Changing a nanobody against a RelE/ParE family toxin

The starting design is a 115-residue nanobody that sits against a type II toxin-antitoxin system RelE/ParE family toxin, or possibly one domain of it. All structures and binding outcomes here are predicted by computation, and none is measured.

Target: MEVFRMTIKDDIKAINKDIFEAKNWEQMVQRTKYWVVKLKNIYPDYNFKTYFKPLRDRNIIFIDYKVKGVY

Starting design: EVQLVESGGGLVQAGESLRLSCAASGSTDDIKEWGWYRQPPGKQREGVAAIRLAGTTKYAESVKGRFAISKANAKNTVYLQMNSLRPEDTAVYYCKVEGARSSYWGQGTQVTVSS

Predicted complex (target, then binder):
């Protein structure tokens, strides 16, 4: 059986690309909120944080993740 | 509890096209991957195409360039557009969804490609 192997890392990369491609700040914020909710449902064993990064011509948001601590 | 209903299979001639549909219902908010698999006569089930959360797609090499997977989010429906069909594409095609904790399979739809 051929198996397609994709991980949370692959999903986060694609999601951050979608967020980065937003046409304006309002859309970027809306996409980020949508994806954070979606990711929490899909990957309940992970915590997700949003980060602000200033670029030369605009500011961007991206999402990162950590495995929830056992302790 | 995700229910999958496949449709669109049938008998076609080589070189023709067919579009499969897979409608999902139930608790779909934790689905991370939608995929199509197939089982040719006398062979093991194999992956055909998959689409992930942000629209990233993957294809088996044997179908790349001929098949296209897509998803209509508003309908919770995934499609497989199959072009330039060949006799070796003959198989039962299965829809699969992968959620956070469980996978779900459809019942399958027969595709038969005559030479």
């Amino acid at each position: 059986m051929e198996v397609f192997r994709m991980t949370i890392k692959d999903d986060i990369k694609a999601i951050n690309k979608d967020i980065f491609e937003a046409k304006n700040w309002e859309q970027m914020v809306q996409r980020t909120k949508y994806w954070v909710v979606k990711l929490k449902n899909i990957y309940p064993d992970y915590n997700f944080k949003t980060y602000f990064k200033p670029l030369r011509d605009r500011n961007i948001i991206f999402i990162d993740y950590k495995v929830k601590g056992v302790y | 509890e995700v229910q999958l209903v496949e449709s669109g299979g049938g008998l076609v001639q080589a070189g023709e096209s067919l579009r499969l549909s897979c409608a999902a219902s139930g608790s779909t908010d934790d689905i991370k991957e939608w995929g199509w698999y197939r089982q040719p006569p006398g062979k093991q089930r194999e992956g055909v195409a998959a689409i992930r959360l942000a629209g990233t797609t993957k294809y088996a090499e044997s179908v790349k360039g001929r098949f296209a997977i897509s998803k209509a989010n508003a309908k919770n429906t995934v499609y497989l557009q199959m072009n330039s069909l060949r006799p070796e594409d003959t198989a039962v095609y299965y829809c699969k969804v992968e959620g956070a904790r469980s996978s779900y399979w459809g019942q399958g739809t027969q595709v038969t490609v005559s030479s």

Numbering is sequential along each chain, without an antibody scheme. In the binder's CDR2, A50 and K58 rest on target F4, and T56 on target M6. Binder R52 reaches target M6, D11 and Y43, while L53 and A54 lie against the target's helices. Binder K32 in CDR1 and A100 in CDR3 meet target I42, and framework R45 touches target M1. Each trial alters the reference, meaning the best design so far.

1. Binder E33, in CDR1, grazes target F4 and M6. Does E to Q at position 33 weaken the interaction? No, it is predicted to tighten. Q33 hydrogen-bonds to the backbone of target F4, plausibly because an amide can donate a hydrogen bond where a carboxylate cannot. This design becomes the reference.

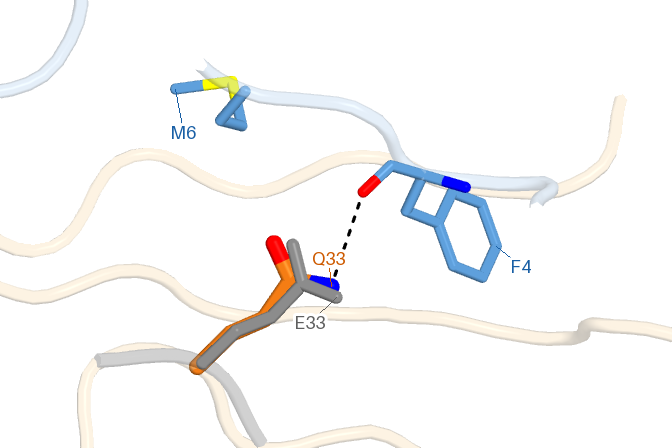
E to Q at position 33 beside target F4 and M6, with the old side chain gray, the new one orange and target residues blue. Each close-up shows one of several predicted models, with close polar atoms joined by dashes; some don't hold up in repeat predictions, and the text doesn't count them.

2. Binder D29, in CDR1, skims target K38, N41 and I42. R52 packs against target M6 and D11, with a salt bridge to D11 and a hydrogen bond to Y43, and K58 rests on target F4 and M6. What is the verdict on D to V at position 29, R to K at 52 and K to G at 58 together? Detrimental, as predicted, so the reference stays. K52 keeps the salt bridge but loses the hydrogen bond, G58 only brushes target V3, and V29 has no steady contact. Binder Q33 loses its backbone bond, although D30 gains a salt bridge with target K38. No single change can be blamed.

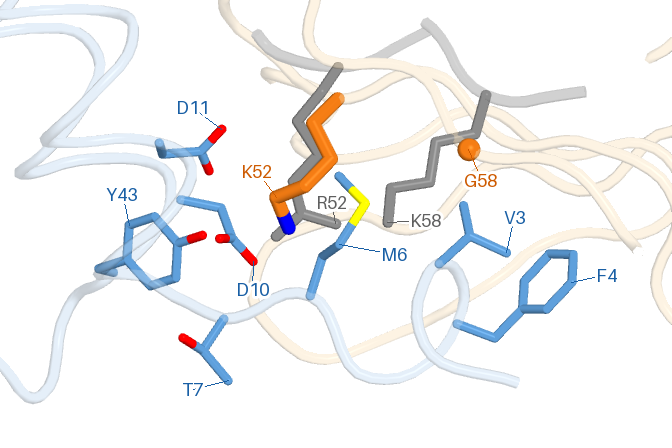
R to K at position 52 and K to G at 58, with target F4, M6, D11 and Y43.

3. Binder D29 lightly touches target K38, N41 and I42. Is the variant with D to F at position 29 a stronger binder than the reference, or a weaker one? Neither; its predicted binding is equivalent, and it is not kept. F29 packs against target V37, K38 and N41, and its backbone hydrogen-bonds to K38. These added contacts bring no evident gain.

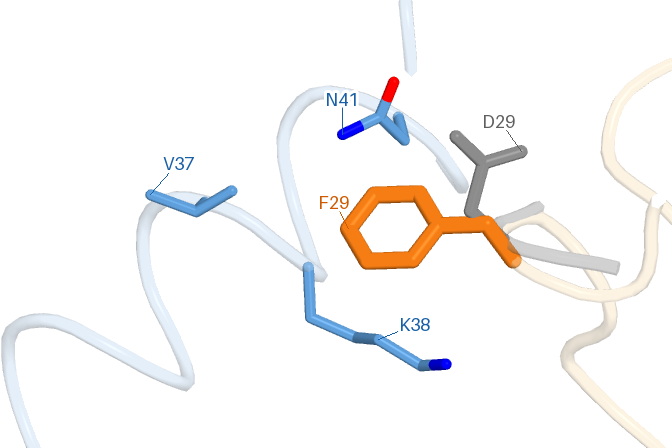
D to F at position 29, with target V37, K38 and N41.

4. Binder R52 ties together target M6, D11 and Y43. Could R to L at position 52 weaken the interaction? Yes, it is expected to, and arginine stays. L52 still lies against target M6, but the salt bridge and hydrogen bond are gone, suggesting that hydrophobic contact alone is insufficient here.

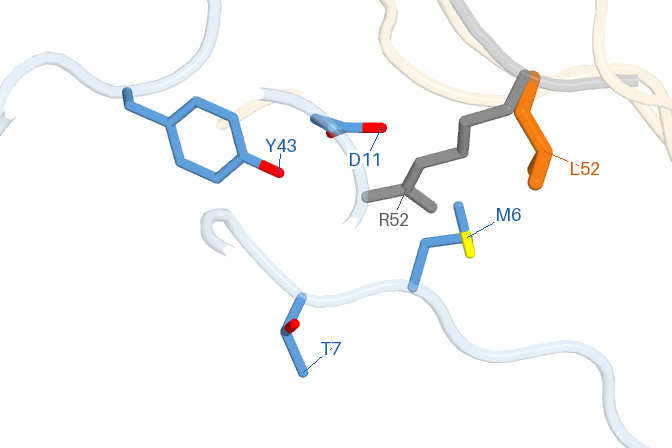
R to L at position 52, with target M6, T7, D11 and Y43.

5. Binder R52 again starts from its contacts with target M6, D11 and Y43. Can you tell whether R to N at position 52 improves affinity? Predicted affinity drops sharply, and the change is discarded. The variant has no reliably modelled placement, so its contacts cannot be read. Short, neutral asparagine probably supplies neither arginine's reach nor its charge.

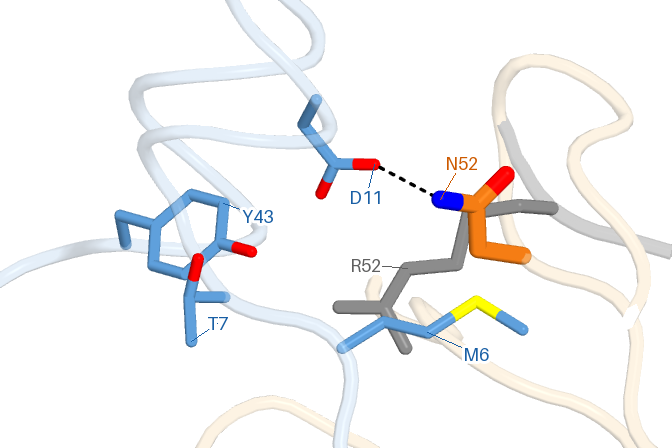
R to N at position 52, with target M6, T7, D11 and Y43.

6. Binder K32, in CDR1, leans on target I42. How would K to V at position 32 alter engagement with the target? Computed engagement is about the same, so the reference stands. V32 also meets target I42, suggesting that this contact needs no charge. Elsewhere, binder Y37 gains contact with target F4 and L53 loses target D11 and I42.

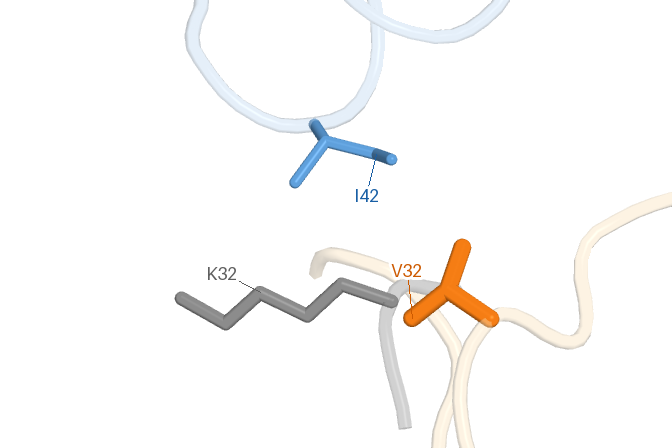
K to V at position 32, with target I42.

7. Binder D30, in CDR1, rests against target N41. Does D to E at position 30 weaken the interaction? No, the predicted interaction is essentially unaffected, and the reference is retained. The longer E30 only grazes target N41 and I42, so the original packing probably contributes little.

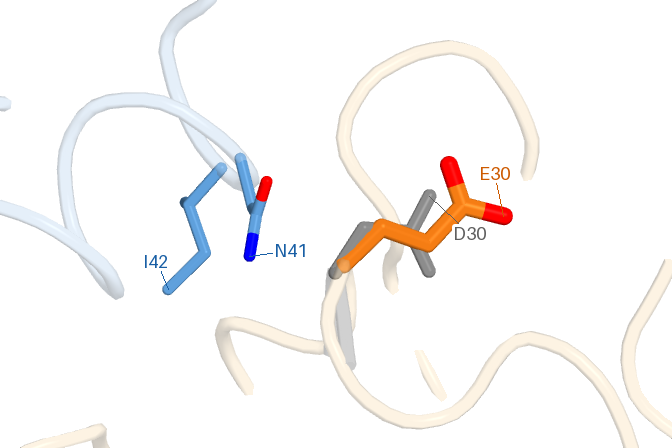
D to E at position 30, with target N41 and I42.

8. Binder L53, in CDR2, contacts target D11, W35 and I42. What is the verdict on L to F at position 53? Highly beneficial, by prediction. F53 keeps those partners and adds target I15, K38, L39 and Y43. The larger aromatic ring likely fills a mostly hydrophobic pocket that leucine occupies only partly. Binder R52 loses its packing against target D11 but keeps the salt bridge. This becomes the reference.

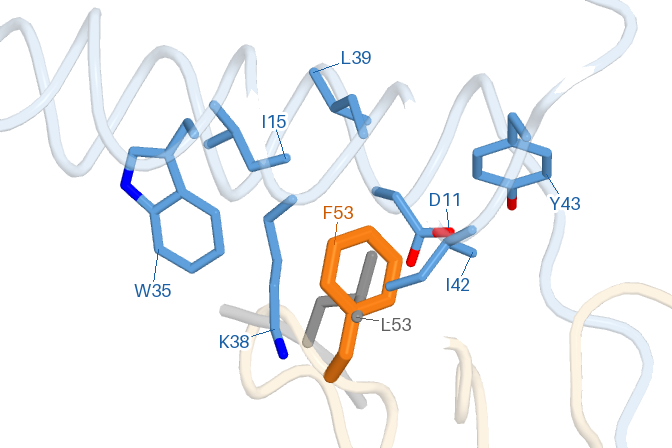
L to F at position 53, with target D11, I15, W35, K38, L39, I42 and Y43.

9. Binder K58, in CDR2, lies across target F4 and M6. Does K to R at position 58 make a stronger binder or a weaker one? Neither, in the prediction, so lysine stays. R58 covers the same residues, as might be expected of another long, positive side chain.

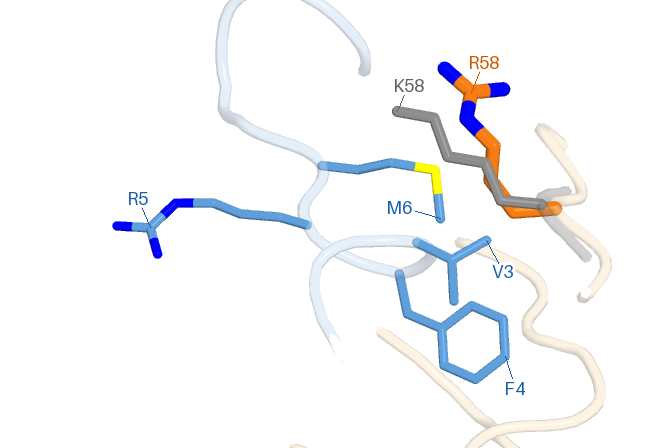
K to R at position 58, with target V3, F4, R5 and M6.

10. Binder A54, in CDR2, touches target I15 and W35. Could A to P at position 54 weaken the interaction? Unlikely; predicted binding stays similar, and the reference is unchanged. P54 also reaches target D11 and A14. The loop seems to accommodate proline's rigid ring without clearly profiting from it.

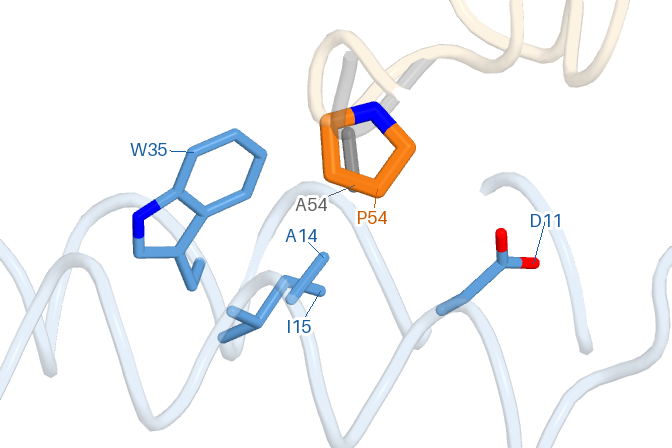
A to P at position 54, with target D11, A14, I15 and W35.

11. Binder R52 now hydrogen-bonds to the backbone of target M6, besides packing on it and bonding to target D11 and Y43. Does R to H at position 52 improve affinity? No, predicted affinity falls steeply, and arginine remains. H52 touches target M6 and hydrogen-bonds to D11, but loses the salt bridge and the other hydrogen bonds. Shorter and mostly uncharged, histidine probably cannot span this polar site.

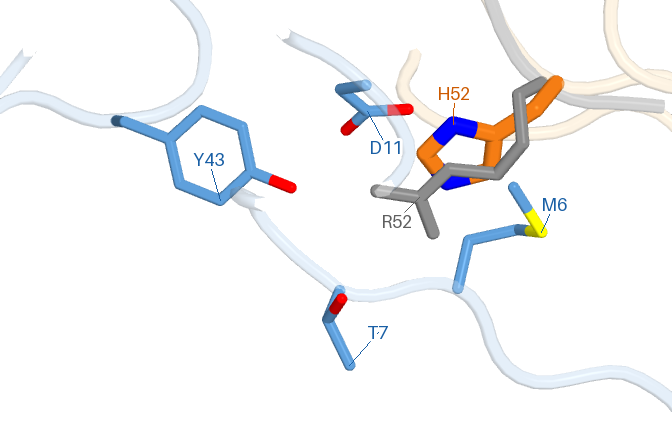
R to H at position 52, with target M6, T7, D11 and Y43.

12. Binder D29 skims target K38, N41 and I42, while in CDR2, A50 packs against target F4 and Y59 brushes it. How would D to Y at position 29, A to G at 50 and Y to F at 59 alter engagement? Together they weaken modelled engagement and are dropped. Y29 meets target N41, but G50 scarcely touches target F4 and F59 has no steady contact. Thinner packing around F4 is a possible cause, though no change is isolated.

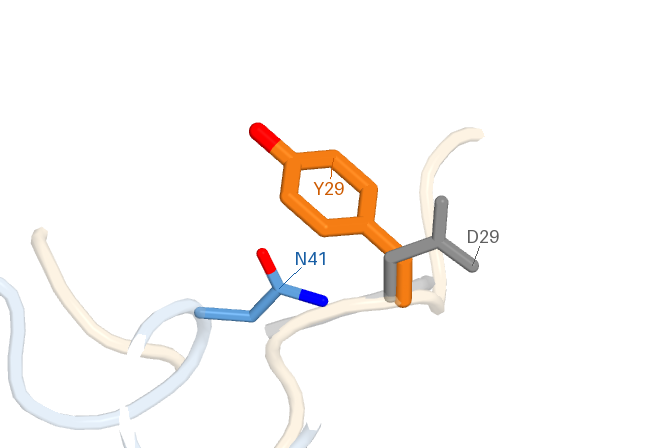
D to Y at position 29, with target N41.

13. Binder R101, in CDR3, makes glancing contact with target P44 and D45. Does R to Y at position 101 weaken the interaction? No, it is computed to be much the same, and the reference holds. Y101 packs against target P44, perhaps just offsetting the loss of a positive charge near D45.

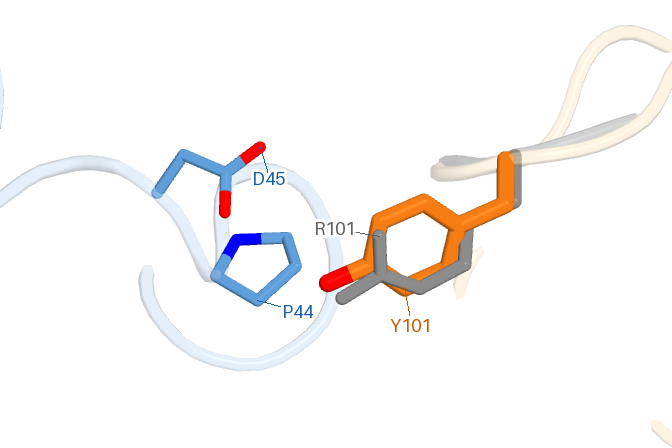
R to Y at position 101, with target P44 and D45.

14. Binder I31, in CDR1, just reaches target I42. What is the verdict on I to L at position 31? The prediction is neutral, so isoleucine stays. L31 is similarly sized and hydrophobic, and its contact is equally faint. Binder K58 gains a hydrogen bond to the backbone of target R5, without evident benefit.

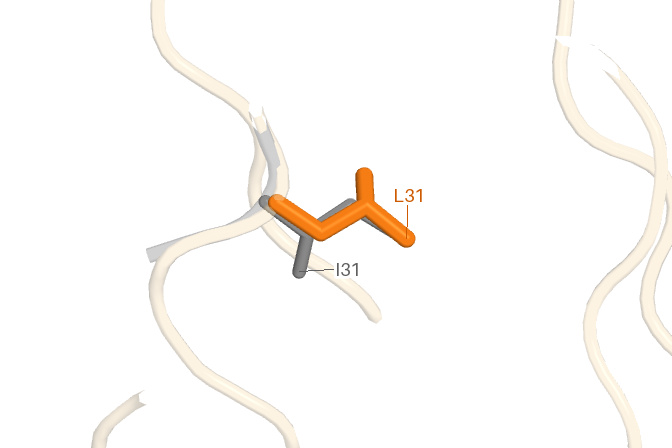
I to L at position 31, with no target residue close enough to draw.

15. Binder Y59 brushes target F4. Does Y to L at position 59 give a stronger binder or a weaker one? Neither; expected binding is equivalent, and the change is set aside. L59 brushes the same residue, so an aromatic ring seems unnecessary here.

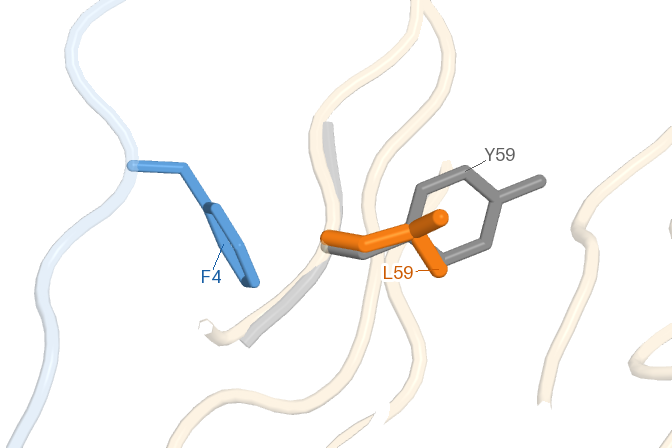
Y to L at position 59, with target F4.

16. Binder S102, in CDR3, has no lasting target contact. Could S to G at position 102 weaken the interaction? Unlikely; it is predicted to stay similar, and serine is retained. G102 makes no steady contact either, which likely explains the tolerance.

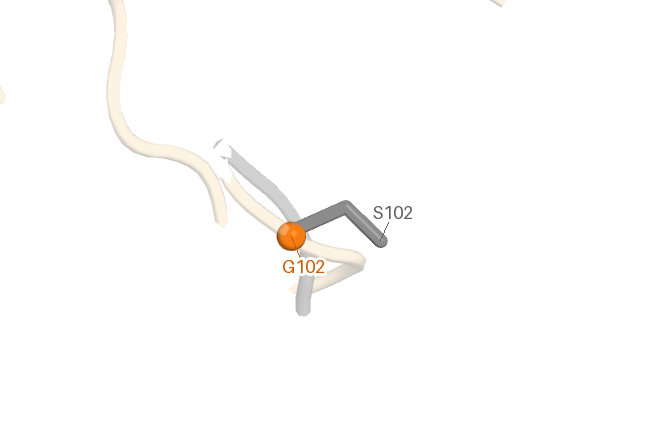
S to G at position 102, with no target residue close enough to draw.

17. Binder A54 touches target I15 and W35, K58 lies across target F4 and M6, and G99, in CDR3, has no steady contact. Do A to P at position 54, K to E at 58 and G to A at 99 together improve affinity? Yes, predicted affinity improves, and all three are kept. P54 adds target D11 and A14, while A99 still has no steady contact. E58 keeps its packing and hydrogen-bonds to the backbone of target R5 and M6, plausibly because a carboxylate suits backbone NH groups. Proline alone was neutral, which points toward the other changes or the combination, but neither E58 nor A99 is tested separately.

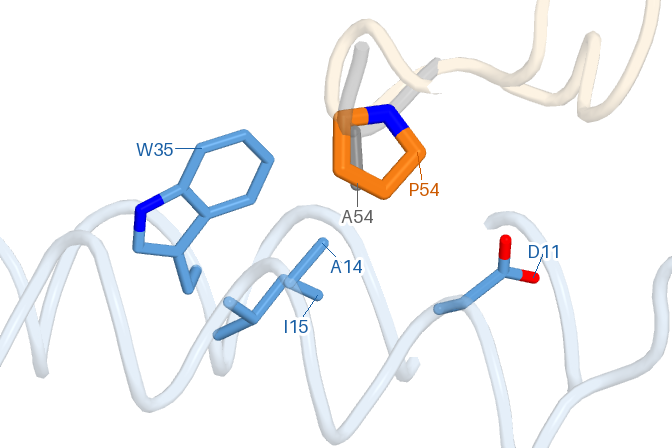
A to P at position 54, with target D11, A14, I15 and W35.

The best design overall is that of trial 17, carrying Q33, F53, P54, E58 and A99. It is predicted to bind far better than the start, with a confidently modelled interface.

Final design: EVQLVESGGGLVQAGESLRLSCAASGSTDDIKQWGWYRQPPGKQREGVAAIRFPGTTEYAESVKGRFAISKANAKNTVYLQMNSLRPEDTAVYYCKVEAARSSYWGQGTQVTVSS

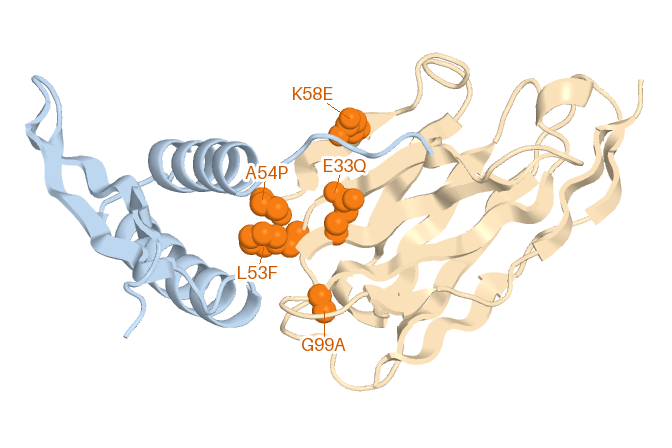
The whole final complex, with the target pale blue, the binder pale orange and side chains that differ from the start as orange spheres.

The predictions favor an interface carried by the binder's CDR2. Position 52 wants arginine, whose length and charged tip suit target M6, D11 and Y43. Leucine, asparagine and histidine are to be avoided there, and lysine appears only in a combination that fares worse. Position 53 favors aromatic phenylalanine among target I15, W35, L39, I42 and Y43, with compact alanine or proline beside it at 54.

Along the target's N-terminal stretch, the predictions favor keeping F4 and M6 covered by binder Y37, A50, T56 and a long side chain at 58. Glutamate there belongs to the best combination, while glycine at 50 or 58 occurs only in poorer ones. Glutamine is preferred to glutamate at 33, although its hydrogen bond is not among the final contacts. Binder positions 29 to 32, 59, 101 and 102 tolerate the single changes tried, and extra packing at 29 or 101 brings no predicted gain.